The target is thioredoxin-dependent peroxiredoxin.

Target sequence: MIYFYPRDFTPGCTTEADEFSKDYNKFKKAGIEIVGISKDDVDSHRKFCDKMKIPYILLSDIDTEVSKKFGIWGKKKFMGREFMGIIRSTFLVNEKGKIFKVYPKVKPAGHSKEVLEAYANV

Starting minibinder sequence: QPERVVEPFDVEAFRATPEALLRIARLFEALARRLAGDRLEEFEIRIRYRDPGDDDPRRVREARYRFDPGRGLRLVEERLLLQ

Modelled complex:
């Protein structure tokens, strides 16, 4: 699986990473690779992994070109302000290398269990 | 000849293993296939990373993977970059 998240160290991204990390042995046992992508640089990712004890790989999409290509770069609102950013999303890939499920706008809490259930039902 | 490839993906990781690089490249193949549907022709992914066993933070490696319909996904280049 591969997931896109807005930014290291934010509450939603911390919750999402914590739940995936706590369930990591279940993903590993099922043969499911977890990869996260954000626009943060590798130094930020290293610090985030160290703090959260993240056991999986984080990728830097520094110029946001990957996020734009997959349509998960879009308008966000915060406190009446509009800005462009990564929309929290998840792409599930099966053992044949094919995407079988897309979560185009993820709510962090409970998402790790949701993903595990989706893989169990394939 | 007309361009038939999804644009290359460039990503960085502060750590990766050879096994993880191939798995990352396979995930990007799946994403590229979603963009192109059944008409995926060619694409490249470039992964810059630090070797887990490398104590020198200035040493950055680059792995390039290419997908072709007839050949599949393959590693075409791996090199050491200087910071």
């Amino acid at each position: 699986m591969i997931y896109f998240y807005p930014r290291d160290f934010t509450p939603g991204c911390t919750t999402e990473a914590d739940e995936f990390s706590k369930d990591y042995n279940k993903f590993k046992k099922a043969g499911i690779e977890i990869v996260g992508i954000s626009k943060d640089d590798v130094d930020s990712h290293r610090k985030f992994c160290d703090k959260m004890k993240i056991p999986y790989i984080l990728l830097s999409d520094i110029d946001t070109e990957v996020s734009k290509k997959f349509g998960i770069w879009g308008k966000k609102k915060f406190m009446g302000r509009e800005f462009m950013g990564i929309i929290r999303s998840t792409f599930l890939v099966n053992e044949k290398g094919k995407i079988f499920k897309v979560y185009p706008k993820v709510k962090p809490a409970g998402h790790s269990k949701e993903v595990l259930e989706a893989y169990a039902n394939v | 000849q007309p361009e038939r490839v999804v644009e290359p993906f460039d990503v960085e990781a502060f750590r990766a293993t050879p096994e993880a690089l191939l798995r990352i490249a396979r995930l990007f193949e799946a994403l590229a296939r979603r963009l192109a549907g059944d008409r995926l022709e060619e694409f490249e992914i470039r992964i810059r990373y630090r070797d887990p066993g490398d104590d020198d933070p200035r040493r950055v490696r680059e792995a390039r993977y290419r997908f072709d319909p007839g050949r599949g996904l393959r590693l075409v280049e791996e090199r050491l970059l200087l910071q």

All structures and binding outcomes here are computed predictions, not measurements.

## Variant 1

The binder takes three swaps: Val6→Leu, Phe14→Asp and Leu27→Lys. Val6, in a loop, has no lasting target contact. Phe14, also in a loop, rests on target Val42, His45, Arg46 and Cys49, while Leu27, in the first helix, meets target Met1, Val35 and Val93.

The variant shows improved predicted binding and becomes the baseline. Asp14 forms a salt bridge with target Arg46, and Lys27 forms one with Glu33 while still lying against Met1 and Val35. Leu6 makes no lasting contact. The charge pairs plausibly outweigh a lost hydrogen bond from binder Arg15 and the approach of binder Arg50 to the like-charged target Arg46.

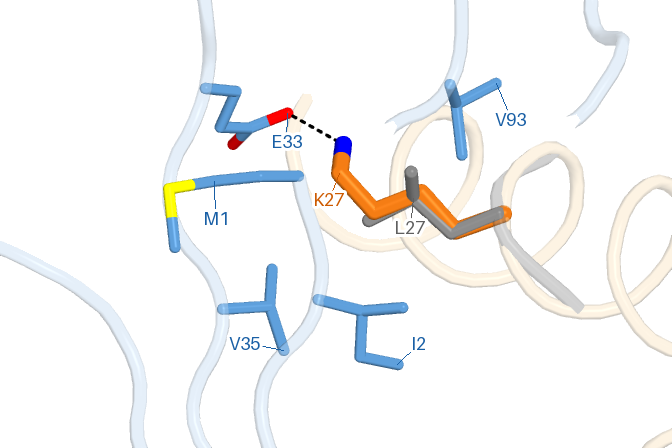
Leu27→Lys beside target Met1, Ile2, Glu33, Val35 and Val93, with the old side chain gray, the new one orange and target residues blue. These views use one predicted model apiece and draw its polar contacts as dashes; the text follows the consensus of the predictions, so the two can differ.

## Variant 2

The swaps are Asp10→His, in the binder's first strand, and Ala16→Leu, in the following loop. Asp10 grazes target Ser60 and Val66, and Ala16 has no regular partner.

With these swaps, predicted binding gets better, and both are carried forward. His10 remains peripheral, but Leu16 reaches target Ile57, and binder Asp14 settles against target Val42. The added hydrophobic contact at position 16 is a likely contributor, though it is not tested alone.

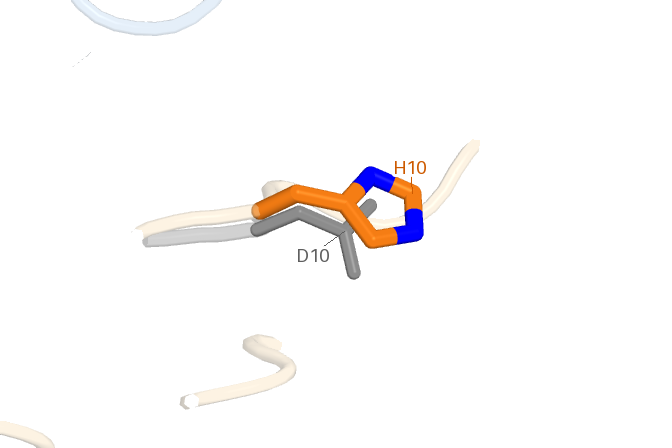
Asp10→His, with no target residue near enough to draw.

## Variant 3

This variant combines His10→Leu, Ala13→Val and Leu31→Val. The two strand residues only brush the target, around Ser60 and Leu59 respectively. Leu31, in the helix, sits against target Ile2, Phe70, Phe91 and Ile99.

The predicted grip is about as tight as before, so the baseline stays. Leu10 picks up target Ile62 and Val13 picks up Leu59, while the shorter Val31 keeps only Phe70 and Phe91. Gains along the strand may cancel losses under the helix.

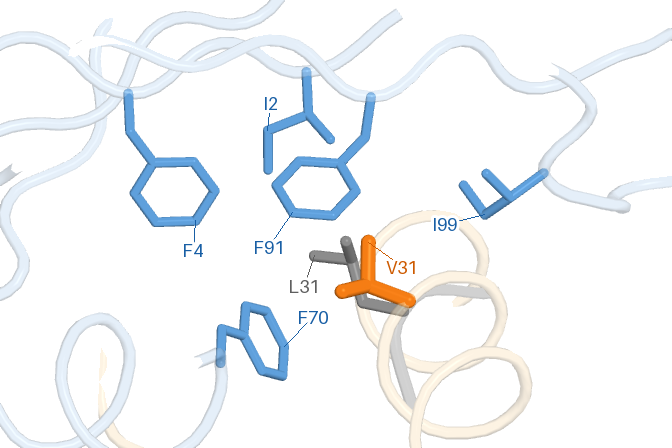
Leu31→Val among target Ile2, Phe4, Phe70, Phe91 and Ile99.

## Variant 4

The swaps are Glu12→Arg, Asp14→Phe and Leu16→Ala. Glu12 makes a backbone-to-backbone hydrogen bond with target Ser60, Asp14 pairs with target Arg46, and Leu16 touches target Ile57.

Predicted binding moves downward, and the swaps are dropped. Arg12 keeps the backbone bond and adds target Ile62. Phe14 lies on target His45, Arg46 and Cys49 but cannot form a salt bridge, and Ala16 falls short of Ile57. Undoing those earlier gains probably explains the decline.

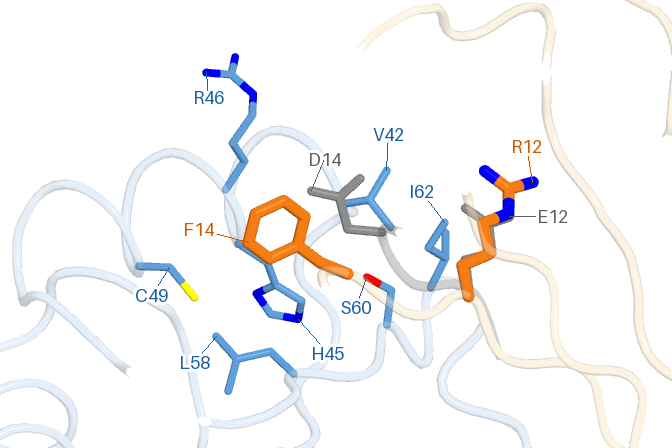
Glu12→Arg and Asp14→Phe near target Val42, His45, Arg46, Cys49, Ser60 and Ile62.

## Variant 5

Two helix residues change, Lys27→Ser and Arg34→Glu. Lys27 pairs with target Glu33 and touches Val35, while Arg34 stretches across target Phe91, Ile99 and Val102.

Applied to the baseline, the pair strongly disfavors predicted binding and is not kept. Ser27 touches only target Ile2 and Glu34 only Ile99. Long basic side chains offer a nonpolar stem as well as a charge, and losing both the salt bridge and that coverage is the likely cost.

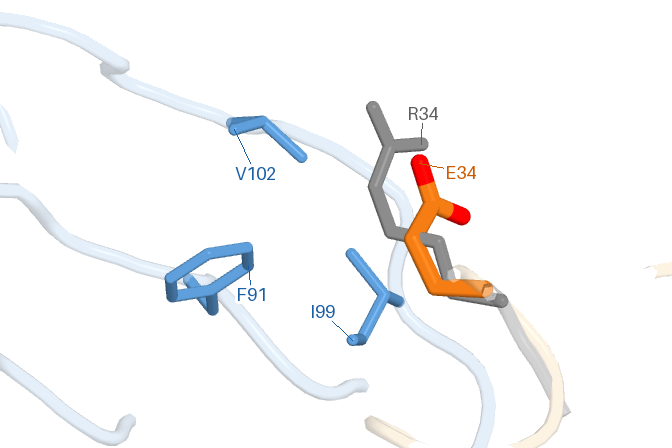
Arg34→Glu beside target Phe91, Ile99 and Val102.

## Variant 6

The swaps are Glu12→Asp and Arg23→Glu. Glu12 supplies the backbone bond to target Ser60, and Arg23, in the helix, forms a salt bridge with target Glu33.

If both are made, predicted binding is far poorer, with no reliable placement on the target. The baseline stands. Glu23 would put a negative charge opposite target Glu33. Aspartate also suits strands less well than glutamate, so either swap could contribute.

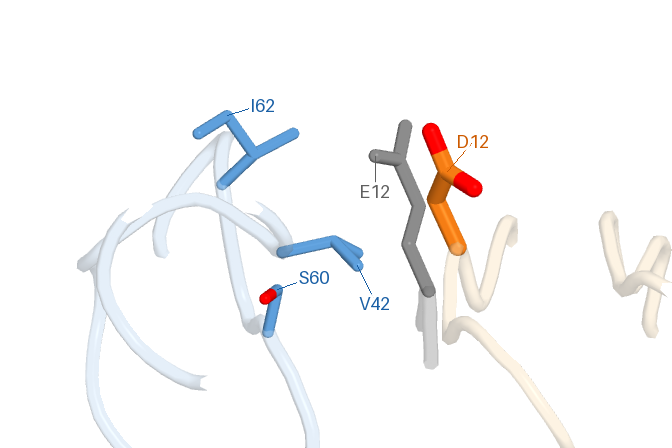
Glu12→Asp, overlaid on the earlier design's pose, near target Val42, Ser60 and Ile62.

## Variant 7

Pro18→Asp falls in the first helix, and Asp51→Glu and Asp55→Pro in a loop. None of the old residues has a lasting target contact.

The variant shows essentially unchanged predicted binding and is not adopted. The new residues also stay clear of the target, which probably explains the tolerance.

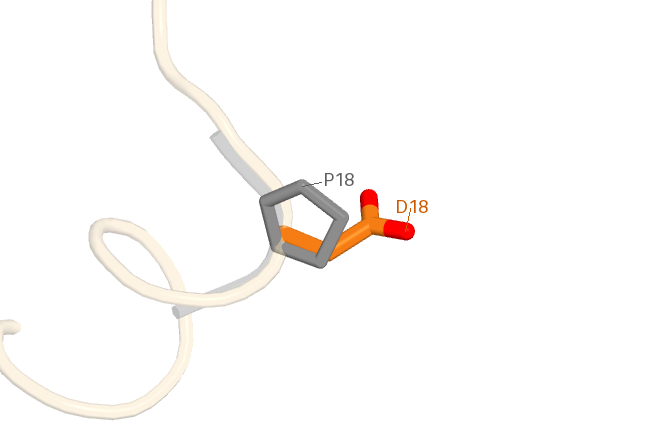
Pro18→Asp, with no target residue within drawing range.

## Variant 8

This variant carries Phe9→Leu, Arg23→Lys and Leu31→Lys. Phe9, in the first strand, leans on target Lys69 and Phe70. Arg23 pairs with target Glu33, and Leu31 occupies the patch around target Phe70 and Phe91.

Here predicted binding gets much worse, and the swaps are discarded. No dependable complex emerges. Lys31 is the main suspect, since it would bury a charge in a hydrophobic site that appears to accept valine, but the other swaps may share the blame.

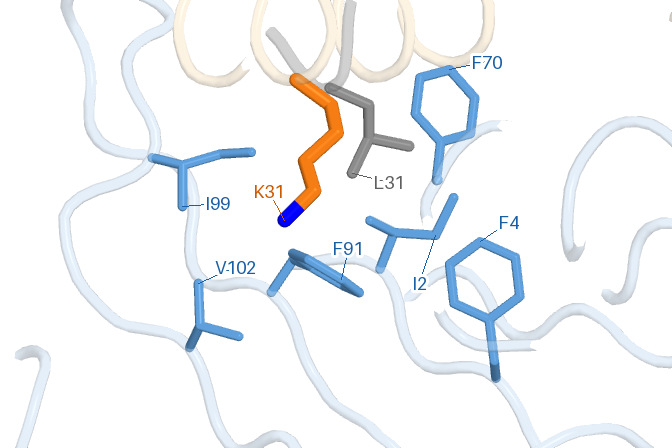
Leu31→Lys, superposed on the earlier pose, among target Ile2, Phe4, Phe70, Phe91, Ile99 and Val102.

## Variant 9

The swaps are Phe28→Tyr, Leu35→Met and Arg50→Lys. From the helix, Phe28 contacts target Leu59 and Val66, and Leu35 contacts Lys69 and Phe70. Arg50, in the second strand, lies near target Arg46 and can pair with Asp43.

The predicted grip is far looser, with no trustworthy binding position, so the baseline stays. All three swaps look conservative, but tyrosine's hydroxyl may lack room or a polar partner in the greasy site around position 28. That explanation is not tested separately.

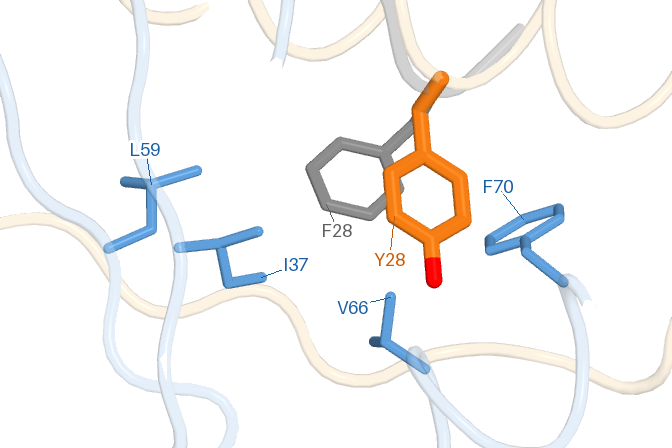
Phe28→Tyr, placed on the earlier pose, near target Ile37, Leu59, Val66 and Phe70.

## Variant 10

The swaps are Val11→Ile, Lys27→Phe and Ala30→Ser. Val11, in the first strand, touches target Leu59. Lys27 pairs with target Glu33, and Ala30, in the helix, meets target Val93 and Ile99.

Predicted binding heads downward, and the variant is set aside. Ile11 adds target Asp61 and Val66, Phe27 reaches target Ile2, Phe4, Phe91 and Ile99, and Ser30 hydrogen-bonds to the target backbone at Gly97 and Ile99. However, the position 27 salt bridge goes, and binder Arg23, Ile24 and Phe28 lose packing against target Glu33, Ile57 and Leu59, respectively. The new contacts may come at the price of shifting the helix.

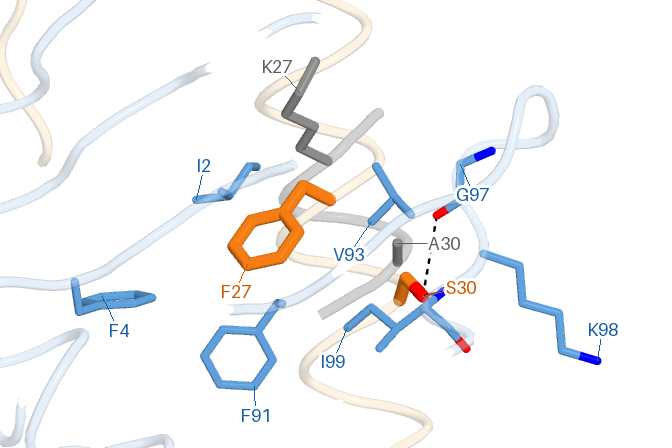
Lys27→Phe and Ala30→Ser near target Ile2, Phe4, Phe91, Val93, Gly97 and Ile99.

## Variant 11

The only swap is Leu35→Lys, in the first helix, where leucine rests against target Lys69 and Phe70.

Applied to the baseline, it favors predicted binding and is carried forward. Lys35 keeps both contacts and adds a hydrogen bond to the backbone of target Lys69. Binder Leu6 also gains target Phe70, and binder Lys27 regains target Met1. Lysine probably fits because its stem does leucine's job while its amine reaches a backbone carbonyl.

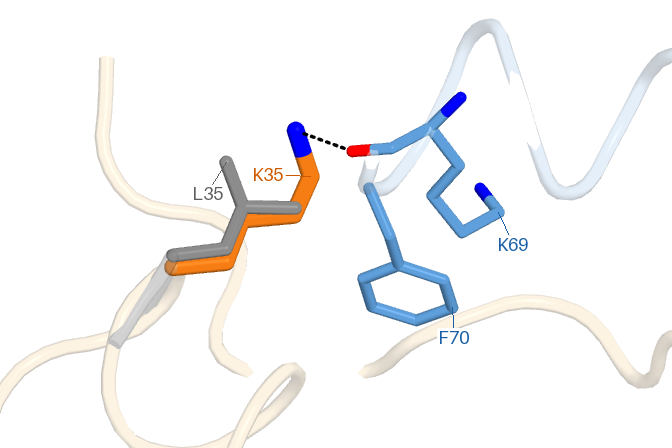
Leu35→Lys beside target Lys69 and Phe70.

## Variant 12

This variant combines Lys27→Leu, Arg34→His and Asp68→Glu. Lys27 touches target Met1 and Val35 and pairs with Glu33, and Arg34 covers target Ile99 and Val102. Asp68, in the third strand, has no regular partner.

With these swaps, binding is predicted to be poorer, and the baseline holds. Leu27 contacts target Val35 and Val93, His34 keeps only Ile99, and Glu68 stays out of contact. The lost salt bridge and shorter reach along the helix are the likely causes.

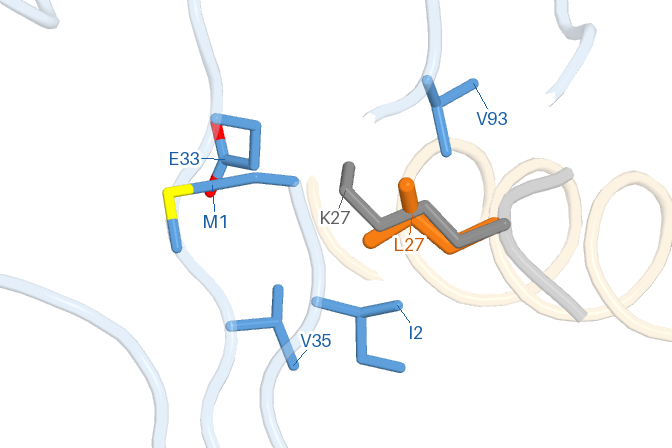
Lys27→Leu near target Met1, Ile2, Glu33, Val35 and Val93.

## Variant 13

The swaps are Arg23→Leu, Arg34→Ala and Arg50→Gln. Arg23 pairs with target Glu33, Arg34 lies over target Ile99 and Val102, and Arg50 sits close to target Arg46.

The variant shows sharply reduced predicted binding and is dropped. Its position on the target is uncertain. Any relief of repulsion at position 50 seems too small to offset removing a salt bridge and a long packing side chain.

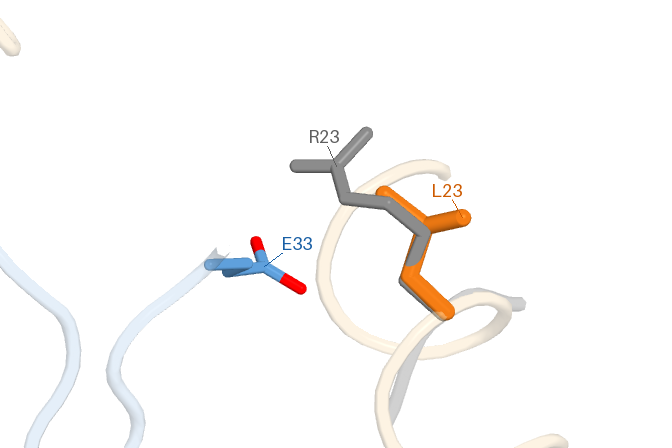
Arg23→Leu, overlaid on the earlier pose, opposite target Glu33.

## Variant 14

The swaps are Glu12→Leu and Asp14→Ala. Glu12 bonds through its backbone to target Ser60, while Asp14 touches target Val42 and pairs with Arg46.

Predicted binding gets much worse, with no convincing docked arrangement, and neither swap is kept. Ala14 cannot form the salt bridge, a plausible cause. Leucine could in principle keep the backbone bond, so its role is unclear.

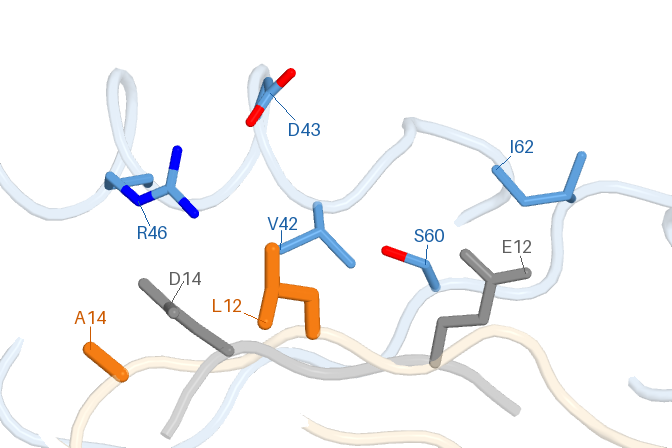
Glu12→Leu and Asp14→Ala, superposed on the earlier pose, near target Val42, Asp43, Arg46, Ser60 and Ile62.

## Variant 15

The single swap is Val11→Thr. Valine points from the first strand toward target Leu59 and Val66.

The predicted grip is far looser, and the baseline remains. The binder no longer finds a reliable position. Threonine has nearly valine's shape but trades a methyl for a hydroxyl, so the likely problem is burying a polar group against hydrophobic side chains.

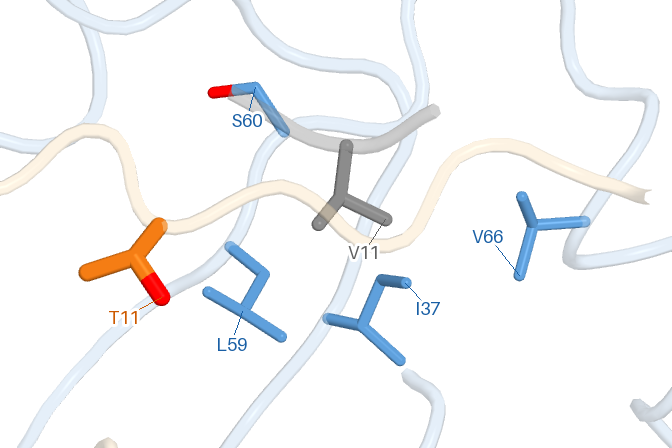
Val11→Thr, placed on the earlier pose, among target Ile37, Leu59, Ser60 and Val66.

## Variant 16

Lys27→Leu and Arg34→His are made with Asp68 left in place. Lys27 holds target Met1, Glu33 and Val35, and Arg34 spans target Ile99 and Val102.

Predicted binding goes down, and the pair is not kept. As in variant 12, the salt bridge and the Val102 contact disappear, binder Phe28 loses target Ile2, and binder Ala30 loses target Ile99. The helix swaps are therefore enough for the decline, though their shares remain unresolved.

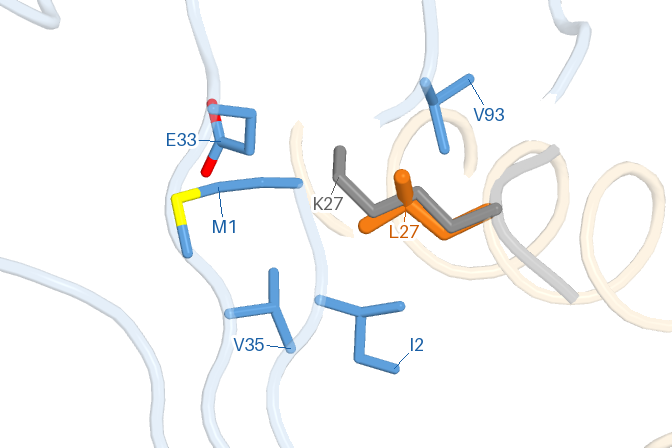
Lys27→Leu beside target Met1, Ile2, Glu33, Val35 and Val93.

## Variant 17

Glu77→Ser changes a residue in the fourth strand with no lasting target contact.

The swap is roughly neutral for predicted binding, and the baseline stays. Ser77 is also out of contact. Binder Lys27 loses its touch on target Met1, apparently at little cost.

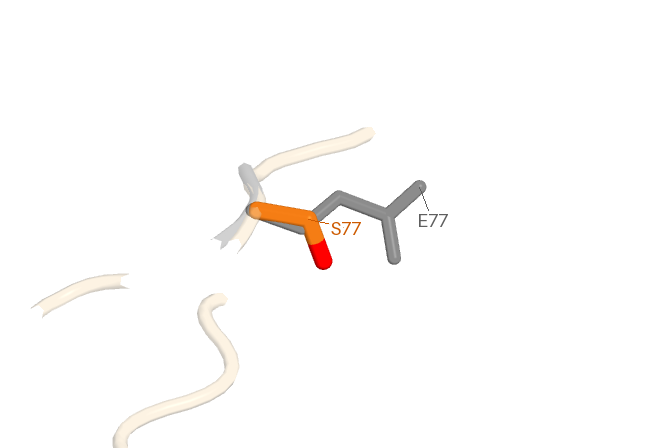
Glu77→Ser, with no target residue close enough to show.

## Variant 18

The swaps are Gln1→Gly, at the binder's N-terminus, and Ile45→Val, in its second strand. Neither old residue engages the target.

With both made, predicted binding is comparable, so the baseline is retained. The new residues make no lasting contact. Binder Phe28 trades target Ile2 for Ile37, and binder Lys27 loses target Met1, with little apparent effect.

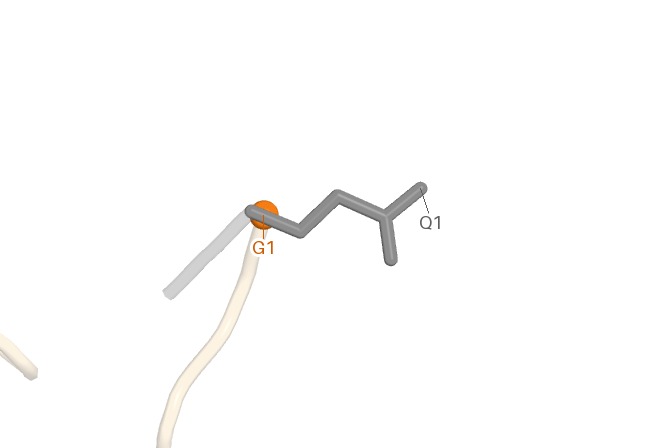
Gln1→Gly, with no target residue nearby to draw.

## What the target wants

The best design is variant 11, which carries Val6→Leu, Asp10→His, Phe14→Asp, Ala16→Leu, Leu27→Lys and Leu35→Lys. It is predicted to bind far better than the start, with a confidently modelled interface.

Final sequence: QPERVLEPFHVEADRLTPEALLRIARKFEALARRKAGDRLEEFEIRIRYRDPGDDDPRRVREARYRFDPGRGLRLVEERLLLQ

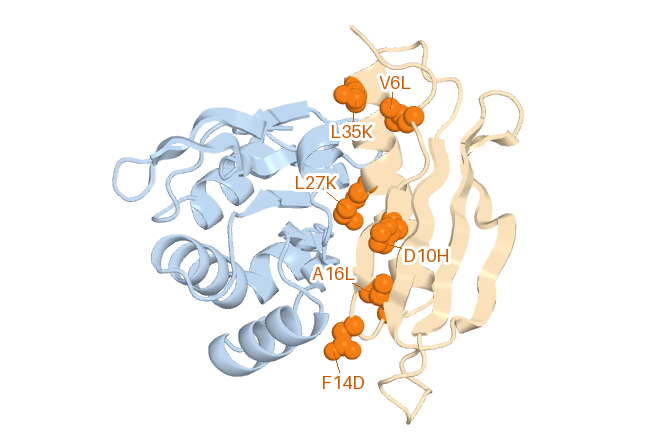
The whole final complex, with the target pale blue, the binder pale orange and side chains that differ from the start as orange spheres.

The predictions favor a hydrophobic center. Binder Phe9, Val11, Leu16, Ile24, Phe28 and Leu31 cover target Ile2, Ile57, Leu59, Val66, Phe70 and Phe91, while the backbone of binder residue 12 bonds to target Ser60.

Around that center, they favor matched charges and long side chains: binder Asp14 against target Arg46, Arg23 and Lys27 against target Glu33, Arg34 across target Ile99 and Val102, and Lys35 reaching the backbone of target Lys69. Only the preferences for Lys35 over leucine and Val11 over threonine rest on single swaps; the others are inferred from combinations.

The predictions argue against polar groups at binder position 11 and probably at 28 and 31, against giving up the salt bridges for extra hydrophobic contact, and against shortening Arg34. Swaps away from the interface make little predicted difference.